# A nanobody against the C-terminal helix of an ArnR1-like protein

The surface this nanobody covers is mostly one face of a helix, together with the short tail that follows it, near the C-terminus of an ArnR1-like winged helix-turn-helix domain-containing protein. Aromatic rings and a methionine form a greasy stripe there, bordered by glutamines and charged side chains.

Target sequence: MKRKRSRTDIIHDMLRCILEKNNRIKPTHLMYKSNLSHSQMNLYLEELLKMGLIGKIAEKGKTLIMTTTKGTDFYRQYSQMREFEKTFGLE

Starting nanobody: QVQLQESGGGLVQAGGSLRLSCVASGRISSDSIMVWFRQAPGKERKFVAAIIFIFIKYAESVKGRFTISRDNAKNTVHLQMNSLKPEDTAVYYCHSPNFELKEQYWGKGTQVTVSS

Numbering runs sequentially along each chain and follows no antibody scheme. All structures and outcomes here come from computer prediction, and none is measured in an experiment.

At the start, the binder's CDR2 lies along target Phe74, Gln77, Tyr78, Gln80 and Met81, and its Lys57 forms a salt bridge with target Glu85. Binder Val35, Phe47, Ala50, Ile52 and Phe99 surround target Phe84, while the framework reaches target Phe88 and Leu90. Each mutant carries two edits to the binder and is compared with the reference, the best design up to that point.

## CDR2 over the middle of the helix

Ile52 to Gln in CDR2, with Glu100 to Leu in CDR3, is predicted to be harmful. In the reference, Ile52 rests against target Met81 and Phe84, and Glu100 hydrogen bonds to target Gln80. The mutant cannot be placed reliably on the target, so its contacts are unknown. An amide may be a poor partner for that greasy patch, and leucine cannot supply the side-chain hydrogen bond, but the two effects cannot be separated.

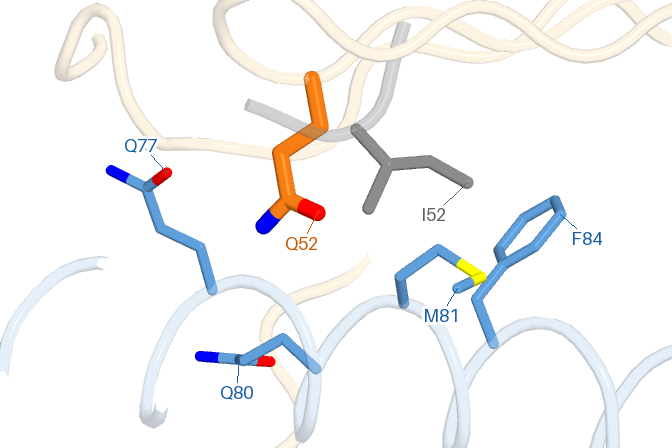
Ile52 to Gln, with the mutant laid onto the earlier design's pose near target Gln77, Gln80, Met81 and Phe84; the old side chain is gray, the new one orange and the target's residues blue. Only one of the repeated predictions is pictured each time, with dashes for its possible hydrogen bonds; the text follows the consensus of the predictions, so the two can differ.

Ile52 to Glu together with Phe53 to Leu is predicted to be very harmful. Again no trustworthy pose emerges. Phe53 lies against target Gln77 and Gln80 in the reference, and leucine would offer them less surface. The likelier problem is at position 52, since burying a carboxylate beside methionine and phenylalanine strips away its water without providing a partner.

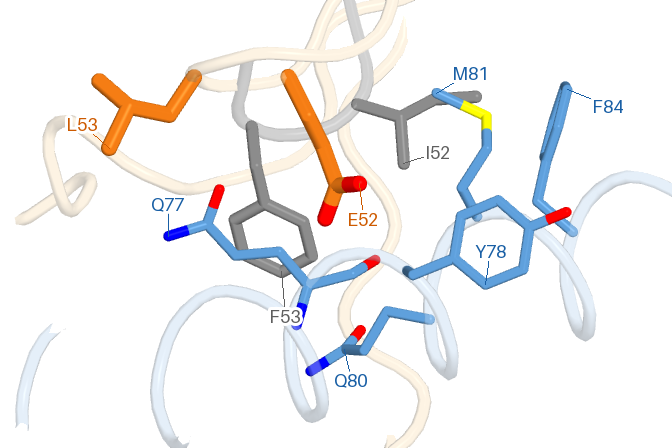
Ile52 to Glu and Phe53 to Leu, with target Gln77, Tyr78, Gln80, Met81 and Phe84.

Ile52 to Val and Ile56 to Glu are together predicted to be very helpful, and this mutant becomes the reference. Val52 keeps the contact with target Met81 but meets Gln77 in place of Phe84. Position 56 has no consistent contact as isoleucine and only grazes Met81 as glutamate. CDR1 also engages, with Asp31 hydrogen bonding to target Gln77 and Ile33 leaning on Gln80, although binder Phe53 leaves Gln80 and Phe55 leaves Met81. A smaller nonpolar residue at 52 may let the loops settle better.

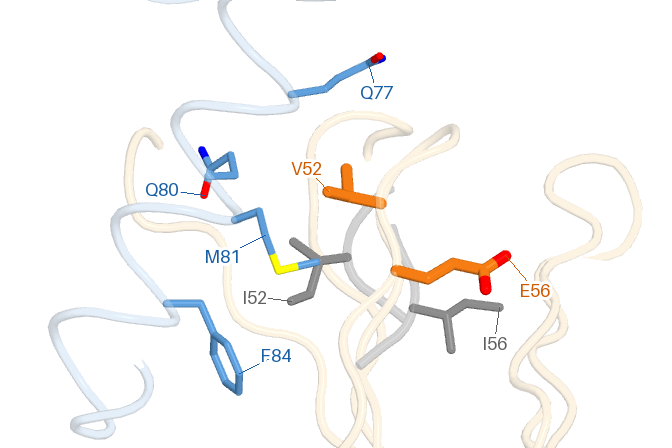
Ile52 to Val and Ile56 to Glu, with target Gln77, Gln80, Met81 and Phe84.

## The loops around target Gln80 and Phe84

The prediction for Ser30 to Thr in CDR1 with Phe99 to Gly in CDR3 is strongly harmful. Ser30 only brushes target Gln77, a contact that threonine loses. Phe99 does much more: its ring spans target Gln80, Glu83, Phe84 and Thr87, and its backbone hydrogen bonds to Gln80. Glycine keeps none of this. Binder Ile33 shifts from Gln80 to Met81 and Pro97 reaches Phe84, but the missing ring probably dominates the result.

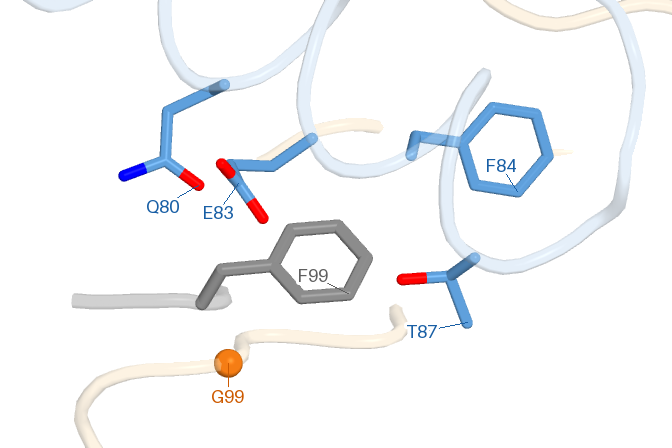
Phe99 to Gly, with target Gln80, Glu83, Phe84 and Thr87.

Ala50 to Pro plus Phe55 to Ile, both in CDR2, is also predicted to be very harmful. Proline touches target Met81 and Phe84 just as alanine does. Isoleucine keeps Phe55's neighbours Phe74 and Tyr78 but trades Gln77 for Met81, and binder Lys57 loses its hold on target Leu90, including a hydrogen bond to its backbone. Proline may strain the start of the loop, and a branched chain may fit between aromatic rings less well than another ring does.

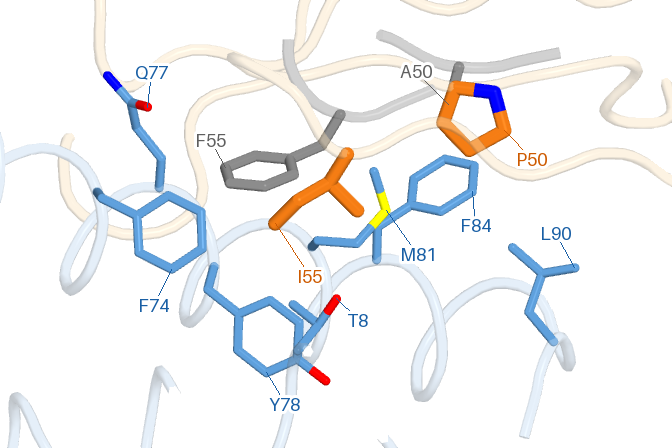
Phe55 to Ile and Ala50 to Pro, with target Thr8, Phe74, Gln77, Tyr78, Met81, Phe84 and Leu90.

Phe53 to Gly combined with Glu100 to Gly is predicted to be helpful, and both edits are carried forward. Position 53 goes from lying against target Gln77 to skimming it, and position 100 gives up a faint contact with Gln80. Binder Ile54 now reaches target Phe74 and Ile33 reaches Met81. However, the hydrogen bonds from Asn98 and Phe99 to Gln80 disappear, and Asp31 comes near the like-charged target Asp73. The contacts do not readily explain the gain, which may reflect greater freedom in the loops.

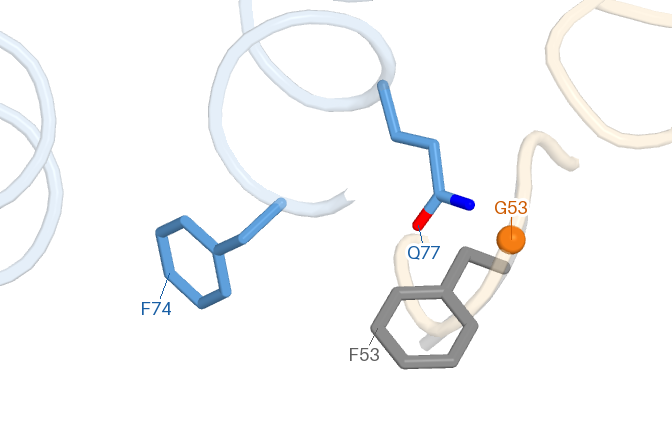
Phe53 to Gly, with target Phe74 and Gln77.

Ile33 to Val in CDR1, paired with Pro97 to Val in CDR3, is predicted to be helpful and gives the new reference. Position 33 stays on target Phe84 while moving from Met81 to Gln80. Val97 touches Gln80 and Phe84 only lightly, where proline sits firmly against Phe84. Binder Leu101 leaves target Phe88, but Asn98 and the Phe99 backbone recover their hydrogen bonds to Gln80. Together, the valines seem to seat CDR3 better on the helix.

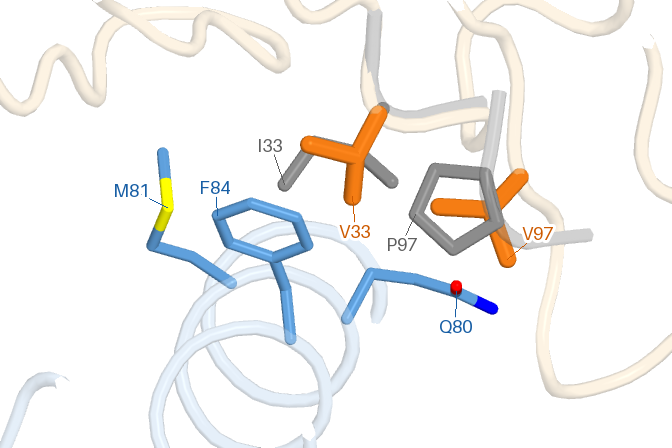
Ile33 to Val and Pro97 to Val, with target Gln80, Met81 and Phe84.

## The edges by target Phe74 and Gln77

Gly53 to Asn with Asn98 to Tyr is predicted to be harmful. Asn53 gains close contact and a hydrogen bond with target Gln77, while Tyr98 lies against Gln80 without the hydrogen bond that asparagine makes. A new hydrogen bond evidently does not guarantee a better design. The cost could come from filling the space at 53, from the bulk at 98, or from both.

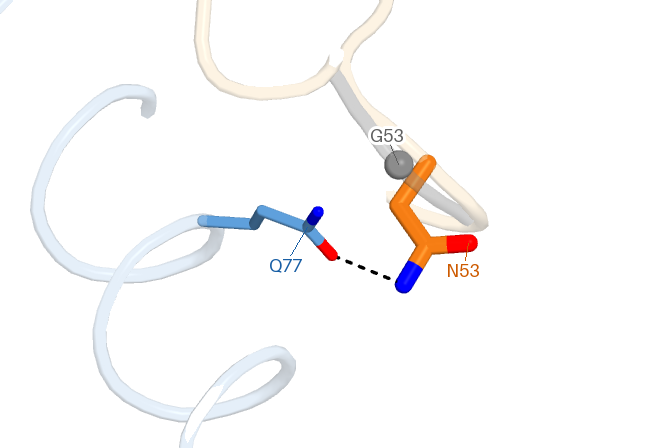
Gly53 to Asn, with target Gln77.

Val35 to Pro and Ile54 to Leu are predicted to be harmless, leaving the design about level, so the reference stays. Pro35 meets target Phe84 as valine does, and Leu54 meets Phe74 as isoleucine does. Binder Ala50 loses touch with Met81. Each edit keeps a nonpolar side chain of similar size, which may be all these sites ask for.

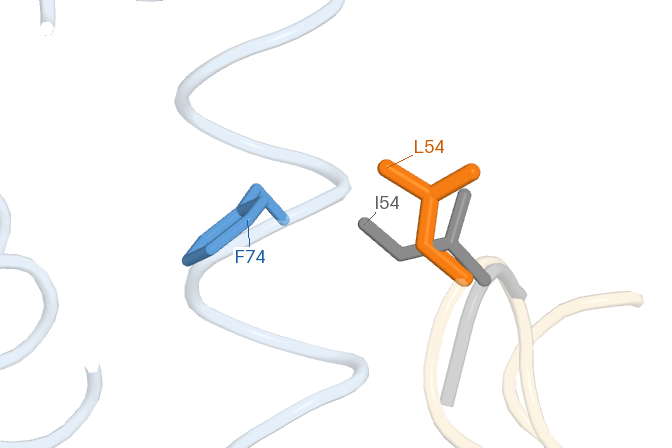
Ile54 to Leu, with target Phe74.

Ser30 to Lys and Val33 to Phe, both in CDR1, are predicted to be very harmful. Lys30 keeps the backbone hydrogen bond that Ser30 now makes to target Gln77 and adds a salt bridge to Asp73, but it also approaches the positive Arg76. Phe33 stays on target Phe84 and swaps Gln80 for Met81, while binder Phe37 loses Phe84 and Ala50 loses Met81. This pattern suggests that the large ring wedges its neighbours away from the helix.

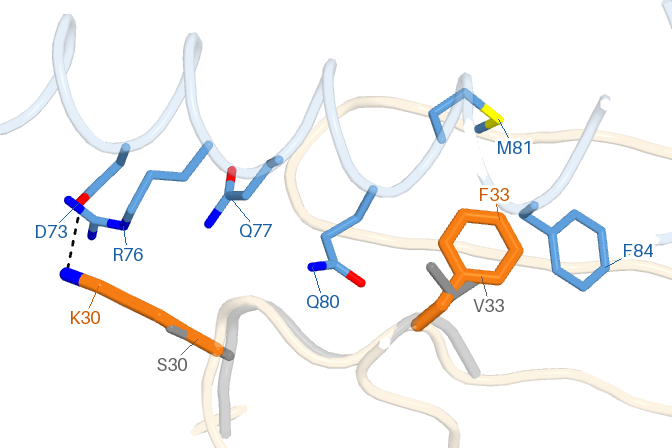
Val33 to Phe and Ser30 to Lys, with target Asp73, Arg76, Gln77, Gln80, Met81 and Phe84.

## The core beside target Met81

Val52 to Ile with Val97 to Pro, which restores the starting residue at each position, is predicted to be harmful. Ile52 adds target Gln80 to valine's contacts with Gln77 and Met81, and Pro97 settles on Phe84 while leaving Gln80. Losses appear farther away: binder Asp31 no longer lies against target Arg76, Phe37 against Phe84, or Lys57 against Leu90. Small changes at the centre may tilt the binder enough to loosen both ends.

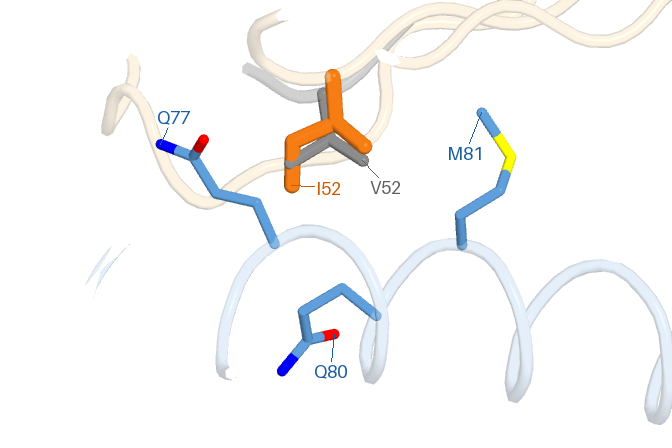
Val52 to Ile, with target Gln77, Gln80 and Met81.

The mutant with Val33 to Ala and Gly53 to Gln is predicted to be harmful as well. Alanine loses valine's contact with target Phe84 and scarcely reaches Gln80, which binder Val52 now touches. Gln53 presses against target Gln77 more than glycine does. Alanine may leave a hollow, and once again extra contact at 53 comes with no overall gain.

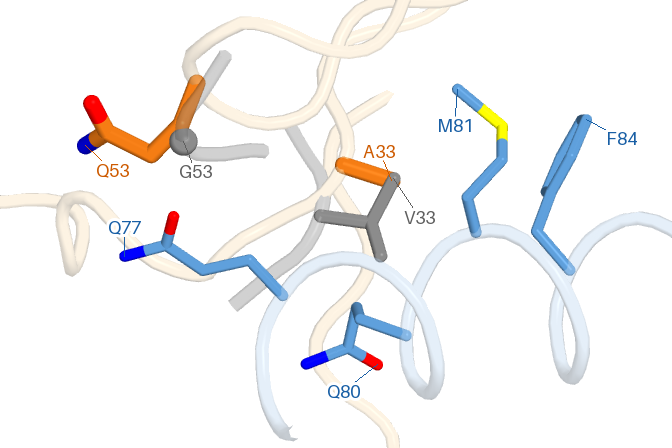
Val33 to Ala and Gly53 to Gln, with target Gln77, Gln80, Met81 and Phe84.

## The aromatic patch and its polar rim

Phe55 to Leu together with Phe99 to Met is predicted to be very harmful. Leu55 keeps target Phe74, Gln77 and Tyr78 and adds Met81. Met99 retains Gln80, its backbone hydrogen bond and Glu83, but misses Phe84 and Thr87. Binder Ala50 also leaves Phe84, while Val33 gains Met81 and Val97 moves closer to Phe84. Both replacements are hydrophobic, so the flat shape of the lost rings probably matters.

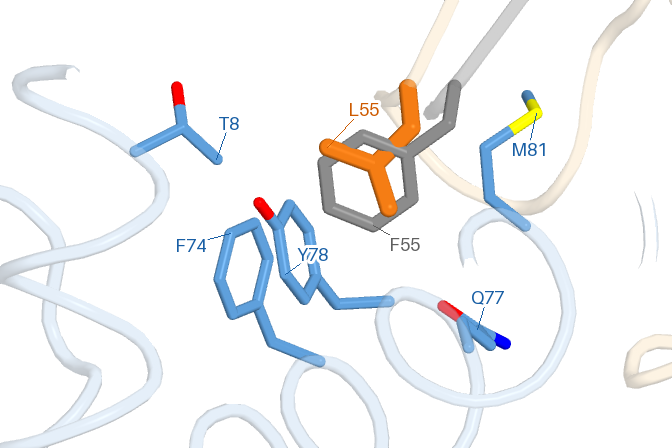
Phe55 to Leu, with target Thr8, Phe74, Gln77, Tyr78 and Met81.

Ile54 to Val with Asn98 to Arg is predicted to be harmless, though no improvement, and is not kept. Val54 still touches target Phe74. Arg98 merely brushes Gln80 and makes no hydrogen bond, which suggests that the bond from Asn98 is dispensable.

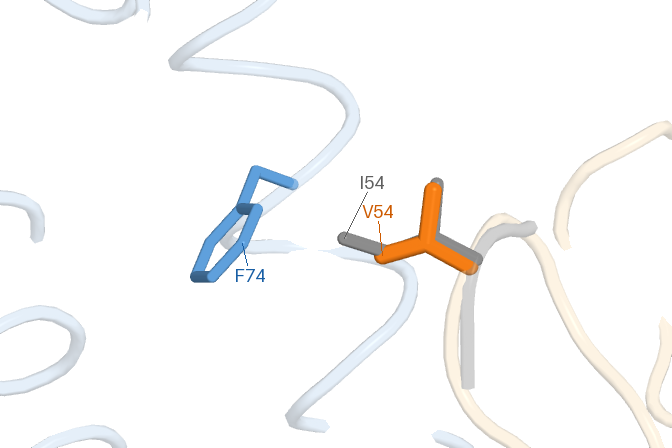
Ile54 to Val, with target Phe74.

Asp31 to Ser alongside Phe55 to Leu is predicted to be strongly harmful. In the reference, Asp31 forms a salt bridge with target Arg76 and a hydrogen bond with Gln77. Serine loses both and only grazes Gln80. Leu55 touches target Gln77, Tyr78 and Met81 but not Phe74, and binder Ile54 loses Phe74 too. Polar and nonpolar contacts thus give way together at this end of the site.

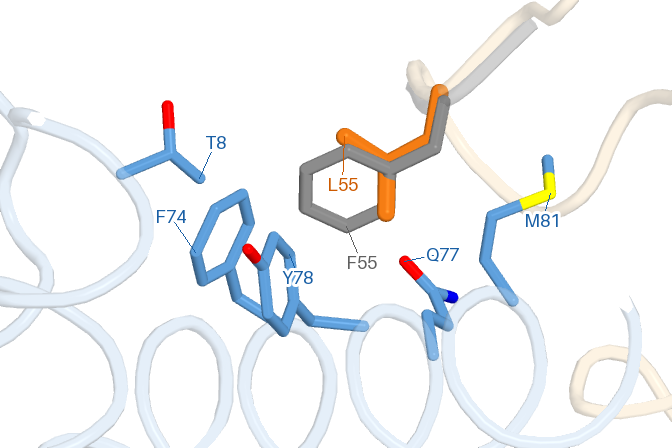
Phe55 to Leu, with target Thr8, Phe74, Gln77, Tyr78 and Met81.

For Phe55 to Ile with Asn98 to Asp, the prediction is harmful. Ile55 keeps the ring's partners and adds target Met81, and Asp98 preserves the hydrogen bond to Gln80. Binder Val33 gains Met81, and the Asp31 backbone bonds to Gln80. These contacts do not explain the decline. Every mutant lacking Phe55 fares worse, which points to the ring, although the new charge at 98 could contribute.

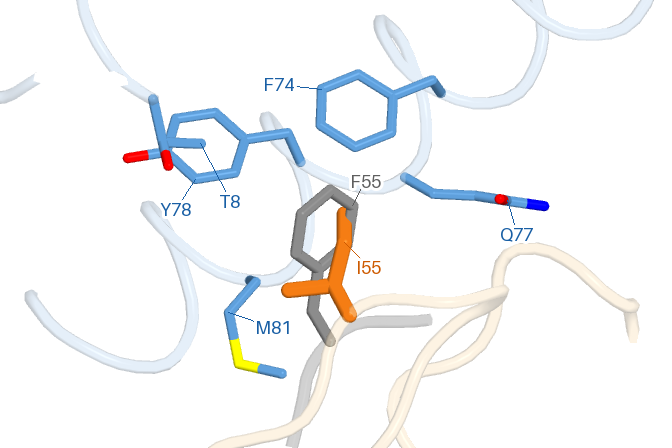
Phe55 to Ile, with target Thr8, Phe74, Gln77, Tyr78 and Met81.

Asp31 to Gln with Val33 to Trp is predicted to be very harmful. No dependable pose is found. Glutamine lacks the charge that pairs Asp31 with target Arg76, and tryptophan is probably too large for the space valine fills against Gln80 and Phe84.

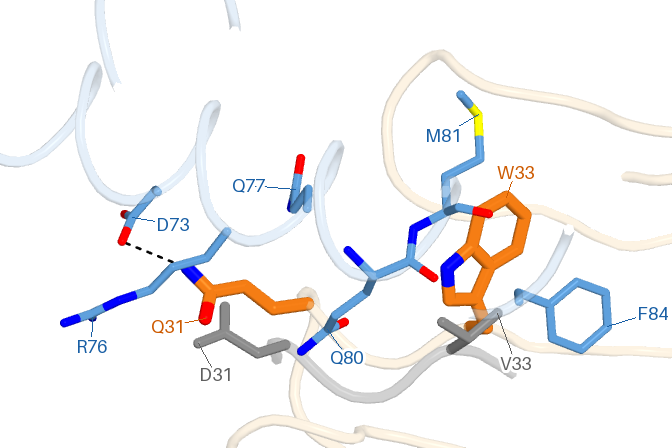
Val33 to Trp and Asp31 to Gln, with target Asp73, Arg76, Gln77, Gln80, Met81 and Phe84.

## What this surface asks of a binder

The best design overall carries Ile33 to Val, Ile52 to Val, Phe53 to Gly, Ile56 to Glu, Pro97 to Val and Glu100 to Gly. It is predicted to be far better than the start, and its interface is modelled with confidence.

Final nanobody: QVQLQESGGGLVQAGGSLRLSCVASGRISSDSVMVWFRQAPGKERKFVAAIVGIFEKYAESVKGRFTISRDNAKNTVHLQMNSLKPEDTAVYYCHSVNFGLKEQYWGKGTQVTVSS

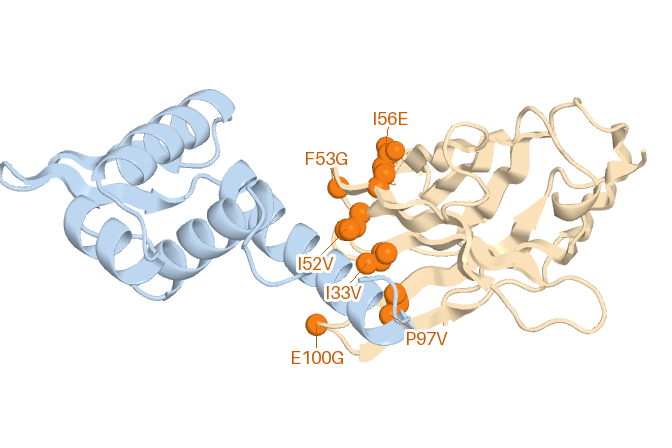
The whole final complex, with the target in pale blue, the binder in pale orange and the side chains that differ from the start as orange spheres.

Because the edits come in pairs, preferences at single positions remain inferences. The predictions favor an aromatic ring on either side of the core: binder Phe55 against target Phe74, Gln77 and Tyr78, and binder Phe99 across target Gln80, Glu83, Phe84 and Thr87. Between them, they favor compact nonpolar residues over target Met81 and Phe84, with valine at binder positions 33 and 52 and alanine at 50. Valine at 97 and glycine at 53 and 100 accompany the gains.

At the rim, the favored design pairs binder Asp31 with target Arg76. It also keeps Lys57 paired with target Glu85, and framework Phe37 and Phe47 covering target Phe84, Phe88 and Leu90, though these three binder residues are never varied. Position 54 appears to accept isoleucine, leucine or valine, and there is some latitude at 35 and 98.

The predictions argue against polar or charged side chains at binder position 52, large rings or alanine at 33, added side chains at 53, losing the charge at 31, and giving up the ring at 55 or 99.